Antibody variants against a Pseudoalteromonas orphan protein

The target, an orphan protein from Pseudoalteromonas: MPLITDQQPAEQIKKLLCELETLVNNNDADAAALQLEALNTCLKSWCESAEQPSSDELTATLAHINTILTQANSHKDDSFKALLKHKKSDKAISAYKST

The starting antibody Fv: VH: QVQLVQSGAEVKKPGASVKVSCKGSGYFYDLFLIHWVRQAPGQRLEWIGEIVMFLAWAKYNQKFKGRVTLTVDISASTAYMELSSLRSEDTAVYYCARNSIEGSPLLPLAIWGQGTLVTVSS VL: DVVMTQSPLSLPVTPGEPASISCRSSQSLLDSNGNNRLNWYLQKPGQSPQLLIYGASNRASGVPDRFSGSGSGTDFTLKISRVEAEDVGVYYCMQNLQDPLTFGQGTKVEIK

Antibody residues carry the prefix H: (heavy chain) or L: (light chain), target residues carry none, and numbering is sequential along each chain. The site is mostly helical. Initially, CDR-H1 lies along Ile65, Asn66 and Leu69 and reaches Lys87 and Lys91, while CDR-H2 covers Asn40, Leu43, Cys47 and Leu58. CDR-H3 meets Thr59 and Ala63, and CDR-L1 meets Asp56.

Every effect described rests on a structure prediction model's assessment of the interface, so structures and outcomes alike are computed, not measured. Each variant is compared with the parent sequence, the best design so far, and replaces it only by ranking higher.

Problem. What happens when H:Asp30Asn and H:Leu33Phe in CDR-H1 are combined with H:Ile101Asp in CDR-H3?

Solution. The rank is about the same, and the parent sequence stays. H:Asn30 gives up the salt bridges to Lys87 and Lys91, and H:Asp101 only grazes Asn66, whereas isoleucine packs against both Asn66 and Ala63. H:Phe33 keeps Leu58 and adds Thr59, which may offset those losses in the shifted pose.

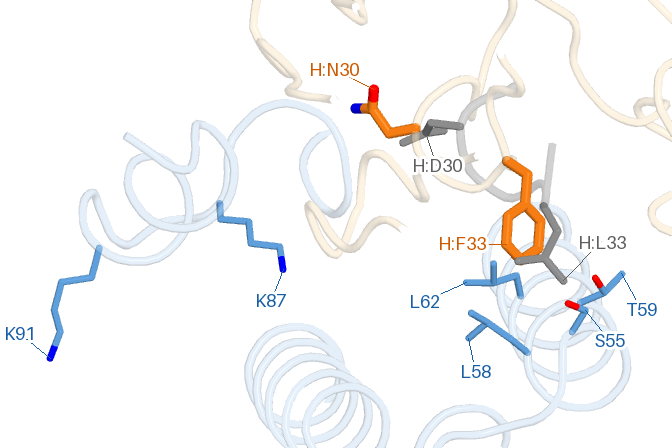
H:Leu33Phe and H:Asp30Asn are shown beside Leu58, Thr59, Lys87 and Lys91, with old side chains gray, new ones orange and target residues blue. In every panel, a dashed line is a polar contact in that particular model; only those that persist from model to model count as bonds in the text.

Problem. How does H:Val52Phe, in CDR-H2, fare?

Solution. It ranks lower and is dropped. The model cannot place the antibody reliably, so there are no new contacts to read. A phenyl ring may be too bulky for the space valine occupies against Leu58.

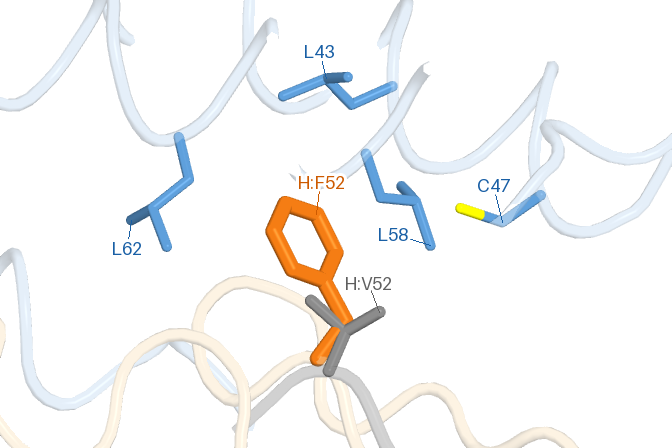
H:Val52Phe is shown with the target's Leu43, Cys47, Leu58 and Leu62.

Problem. What follows from pairing H:Phe28Asp in CDR-H1 with H:Trp57Phe in CDR-H2?

Solution. This variant ranks far higher and becomes the parent sequence. H:Phe57 still rests on Cys47, Gln52 and Leu58, though without tryptophan's hydrogen bond to the Cys47 backbone. H:Phe28 covers Asn66, Leu69, Thr70 and Leu84, whereas aspartate merely brushes Lys88. The pose moves, and H:Tyr29 takes over Leu69 and Leu84. That rearrangement may be the benefit, but this pair alone cannot assign the credit.

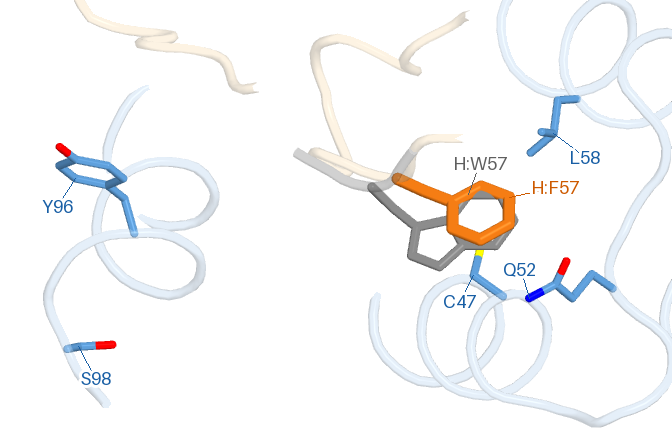
H:Trp57Phe is shown with the target's Cys47, Gln52 and Leu58.

Problem. Where does H:Pro105Glu, in CDR-H3, rank?

Solution. It ranks far lower and is discarded. Proline lies against Asp56, and with glutamate no dependable pose emerges. Repulsion between the two acids is plausible, as is a loss of loop rigidity.

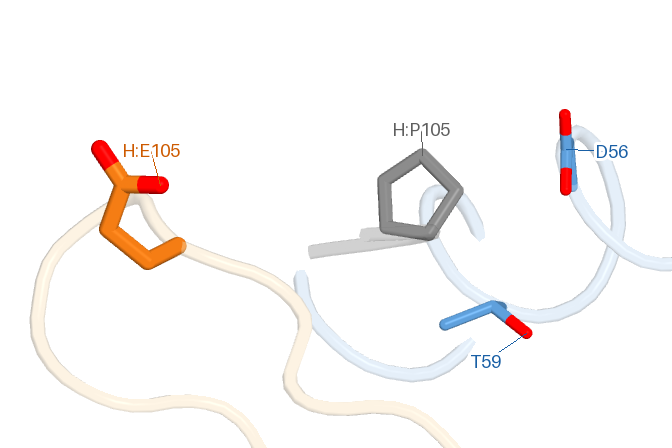
H:Pro105Glu is laid onto the earlier pose, with the target's Asp56 and Thr59.

Problem. What do H:Asp28Asn, H:Phe57Arg and H:Pro105Asp, one in each heavy-chain CDR, do together?

Solution. By the model, the variant is far less likely to bind, and it is set aside. Its placement is uncertain. Arginine brings charge to the ring's largely nonpolar patch at Cys47 and Leu58, and an acid again replaces the proline beside Asp56. Either could hurt, while H:Asp28 has little contact to lose.

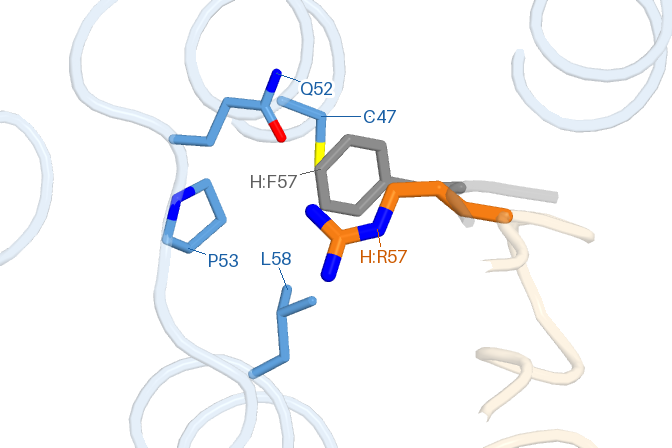
H:Phe57Arg is shown with the target's Cys47, Gln52, Pro53 and Leu58.

Problem. How do H:Leu31Trp and H:Phe32Trp in CDR-H1 fare alongside H:Phe57Leu?

Solution. They rank far lower, and none is kept. In the parent sequence, H:Leu31 fits against Leu62, Ile65 and Asn66, with H:Phe32 just reaching Leu62. The variant has no trustworthy pose. The tryptophans may crowd that helix, or the ring over Cys47 and Leu58 may be missed.

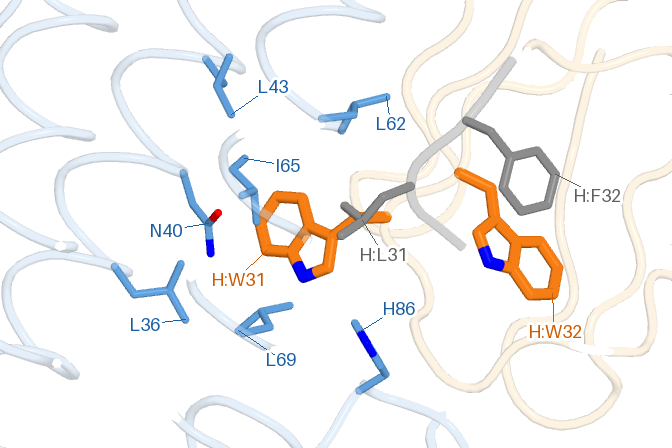
H:Leu31Trp and H:Phe32Trp are shown with the target's Asn40, Leu62, Ile65 and Leu69.

Problem. What is the effect of L:Asp99Leu, in CDR-L3?

Solution. The variant ranks higher and is carried forward. Aspartate has no lasting target contact, and leucine only skims Ser55, which H:Leu33 stops packing against as the pose adjusts. These contacts do not explain the gain, although removing a negative charge in the vicinity of Asp56 might help.

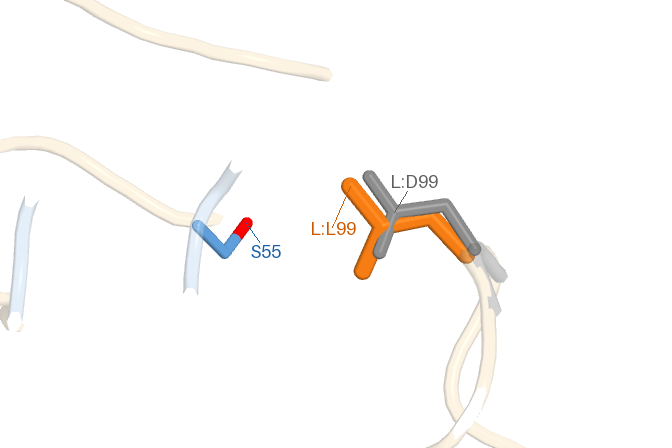
L:Asp99Leu is shown with the target's Ser55, the old binder laid onto the new pose.

Problem. How does H:Leu31Tyr compare with the parent sequence?

Solution. The two rank about level, so leucine stays. Tyrosine keeps Leu62 and Ile65, reaches Leu36, Leu69 and Lys88, and hydrogen-bonds to Asn40, while its backbone bonds to Asn66. A larger residue can evidently fit here, but extra contacts need not improve a design.

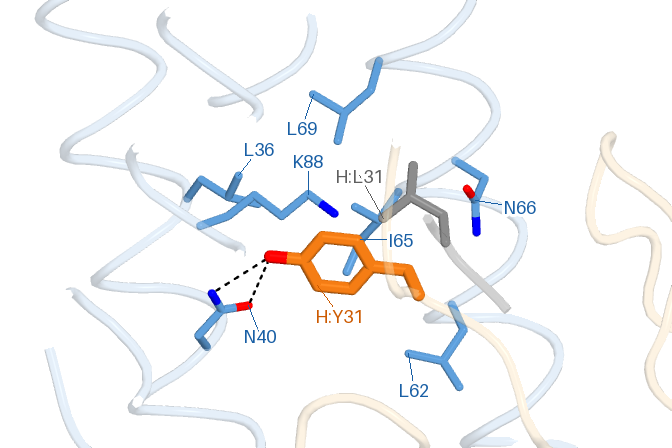
H:Leu31Tyr is shown with the target's Leu36, Asn40, Leu62, Ile65 and Asn66.

Problem. What comes of H:Asp28Gln and H:Leu33Asn in CDR-H1 with H:Leu55Trp in CDR-H2?

Solution. The combination ranks far lower and is dropped. In the parent sequence, H:Asp28 has no stable partner, H:Leu33 lightly borders Ser55, Leu58, Thr59 and Leu62, and H:Leu55 meets Leu43. The variant finds no convincing pose. Added polarity near Leu58 or added bulk at Leu43 could be responsible.

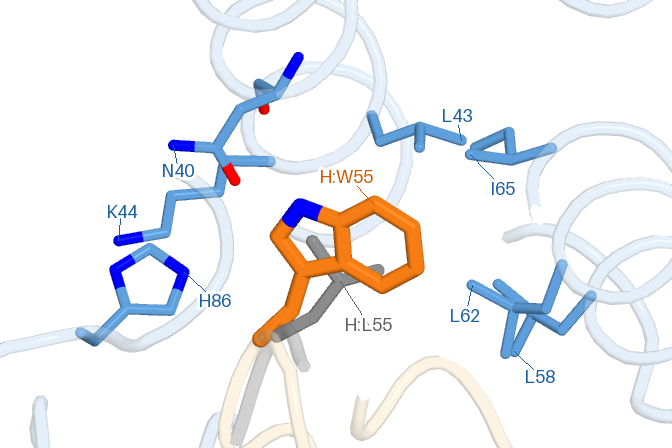
H:Leu55Trp is laid onto the earlier pose, with the target's Asn40, Leu43 and Lys44.

Problem. How does the model judge H:Asp28Pro together with H:Phe54Glu in CDR-H2?

Solution. It finds the variant less likely to bind, and the parent sequence stands. Neither residue at H:28 holds a target contact. H:Phe54 leans on Asn40 and Leu62, whereas glutamate forms a salt bridge with Lys87. The ion pair may be a poor exchange for aromatic packing, though proline could also constrain CDR-H1.

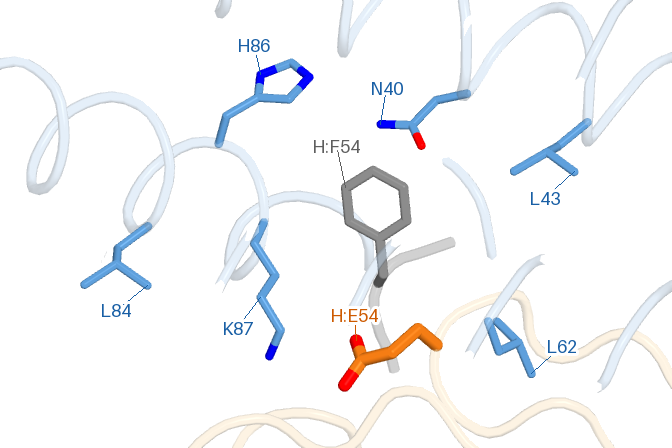
H:Phe54Glu is shown with the target's Asn40, Leu62 and Lys87.

Problem. What does H:Tyr29Phe, in CDR-H1, do to the rank?

Solution. The rank is far lower, so tyrosine is retained. Tyrosine touches both Leu69 and Phe80, and phenylalanine keeps only Leu69 in an altered pose. The hydroxyl appears to matter, but no hydrogen bond from it to the target is seen in the parent sequence, so the size of the drop is only partly explained.

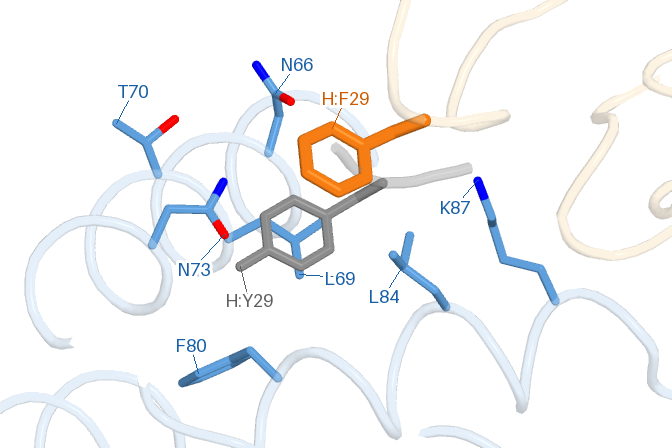
H:Tyr29Phe is shown with the target's Leu69, Asn73, Phe80 and Leu84.

Problem. How does L:Arg37His, in CDR-L1, fare?

Solution. By the model it is far less likely to bind, and arginine stays. The salt bridge to Asp56 gives way to a glancing contact, probably because histidine is shorter and mostly uncharged. As the antibody shifts, H:Pro105 leaves Asp56 and Thr59, and H:Phe54 leaves Leu62. New packing by H:Leu106 against Thr59 and Ala63 does not make up the difference.

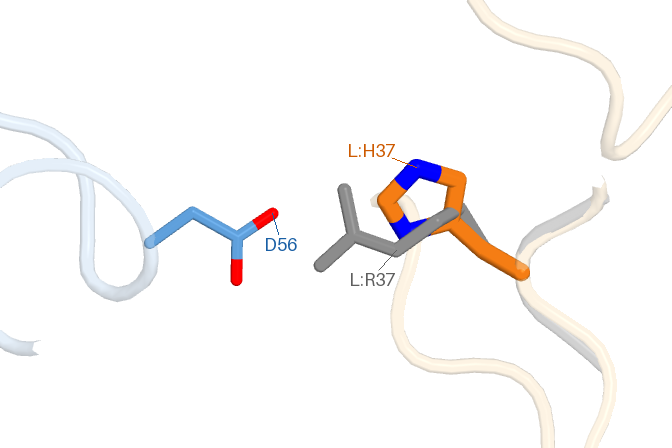
L:Arg37His is shown with the target's Asp56, the old binder laid onto the new pose.

Problem. What results from H:Asp30Tyr, H:Val52Leu and H:Ser104Gln, spread across the heavy-chain CDRs?

Solution. The variant ranks far lower and is not kept. In the parent sequence, H:Val52 sits against Leu58 and Leu62, H:Ser104 grazes Thr59, and H:Asp30 has no persistent contact. All three side chains grow, and the model settles on no reliable pose. Crowding at H:52 would agree with H:Val52Phe, but it is not isolated here.

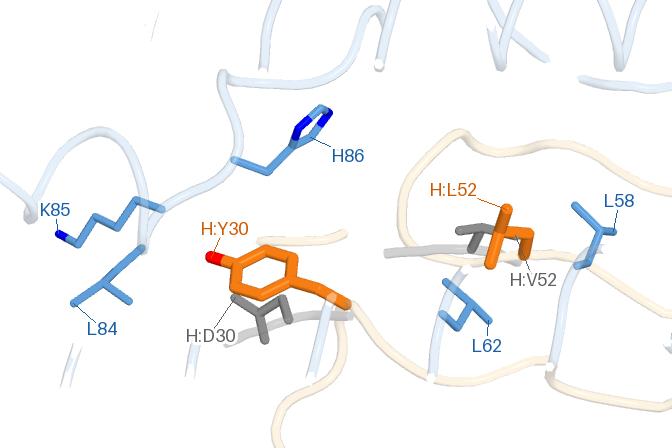
H:Val52Leu and H:Asp30Tyr are shown with the target's Leu58, Leu62, Leu84 and His86.

Problem. What happens with H:Phe57Trp, a return to the starting residue?

Solution. The rank hardly moves, and phenylalanine remains. Both rings cover Cys47, Gln52 and Leu58. Their equivalence suggests that the earlier large gain comes mainly from H:Phe28Asp, although the light chain has changed since.

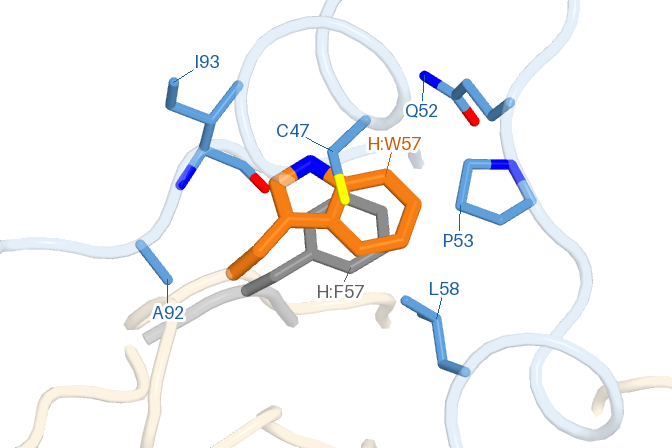
H:Phe57Trp is shown with the target's Cys47, Gln52, Pro53 and Leu58.

Problem. How does H:Tyr29Met fare together with H:Phe54Leu?

Solution. The pair ranks far lower and is discarded. Methionine holds neither Leu69 nor Phe80, and H:Leu54 meets Lys91 in place of Asn40 and Leu62. H:Leu31 also slips off Leu62. Replacing H:Tyr29 is costly even with phenylalanine, and the ring at H:54 may be missed too, but the two effects cannot be separated.

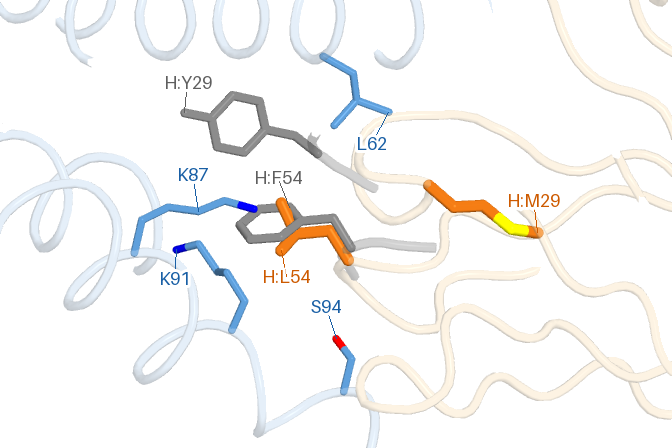
H:Phe54Leu and H:Tyr29Met are shown with the target's Leu62, Lys87 and Lys91, the old binder laid onto the new pose.

Problem. Where do H:Val52Ser and H:Phe54Tyr in CDR-H2, with H:Ser104Asn in CDR-H3, leave the design?

Solution. It ranks higher, and all three substitutions enter the parent sequence. H:Tyr54 preserves the packing against Asn40 and Leu62 and adds a hydrogen bond to Asn40. H:Ser52 retains only a light touch on Leu62, and H:Asn104 loses serine's marginal contact with Thr59. In the shifted pose, H:Leu33 settles onto Ser55 and Leu58, and H:Phe57 gains Pro53. The new bond and the room left at H:52 may both contribute, but no substitution can be credited alone.

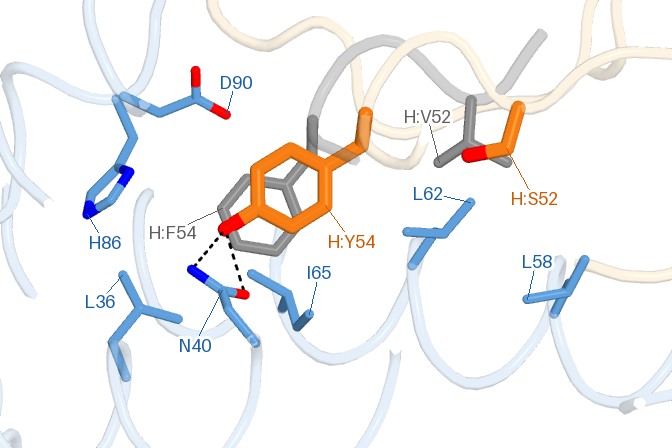
H:Phe54Tyr and H:Val52Ser are shown with the target's Asn40, Leu58 and Leu62.

Problem. What is the effect of H:Pro105Ser, in CDR-H3?

Solution. It ranks lower, so proline stays. Serine loses the packing against Thr59, and contacts gained elsewhere, such as H:Ile101 on Ala63, do not compensate. This neutral replacement costs less than glutamate does in an earlier parent sequence, suggesting that both shape and charge matter here.

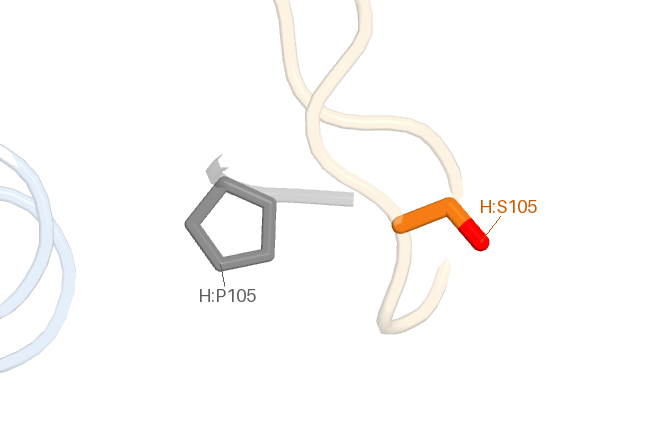
H:Pro105Ser is shown with the old binder laid onto the new pose.

The best design carries H:Phe28Asp, H:Val52Ser, H:Phe54Tyr, H:Trp57Phe, H:Ser104Asn and L:Asp99Leu. It ranks far higher than the start, with a confidently predicted interface.

Its sequence: VH: QVQLVQSGAEVKKPGASVKVSCKGSGYDYDLFLIHWVRQAPGQRLEWIGEISMYLAFAKYNQKFKGRVTLTVDISASTAYMELSSLRSEDTAVYYCARNSIEGNPLLPLAIWGQGTLVTVSS VL: DVVMTQSPLSLPVTPGEPASISCRSSQSLLDSNGNNRLNWYLQKPGQSPQLLIYGASNRASGVPDRFSGSGSGTDFTLKISRVEAEDVGVYYCMQNLQLPLTFGQGTKVEIK

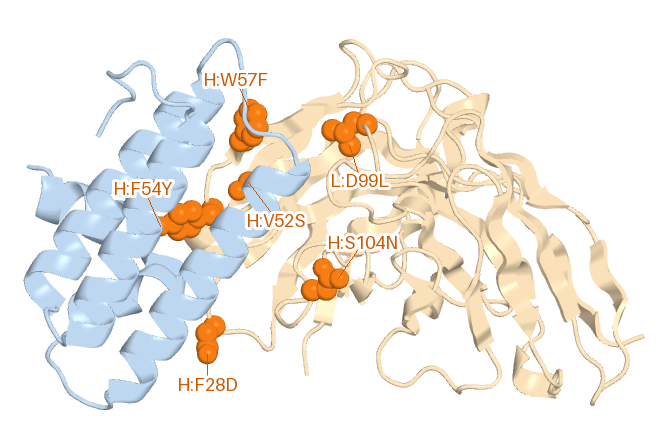
The final complex is shown with the target pale blue, the binder pale orange and the substituted side chains as orange spheres.

The predictions favor aromatic and nonpolar side chains along this target's helices: tyrosine at H:29 against Leu69 and Leu84, leucine or tyrosine at H:31 against Leu62 and Ile65, a ring such as tyrosine at H:54 beside Asn40, and phenylalanine or tryptophan at H:57 over Cys47 and Leu58. They also favor L:Arg37 paired with Asp56 and H:Pro105 against Thr59. H:Leu33 and H:Leu55 complete the packing, while H:Glu50 and H:Lys59, never varied, hydrogen-bond to Ser55 and the Pro53 backbone. The predictions disfavor bulk at H:52, an acid at H:105, and the loss of either the H:Tyr29 hydroxyl or the Asp56 salt bridge. Less directly, they argue against phenylalanine at H:28 and against removing the rings at H:54 and H:57.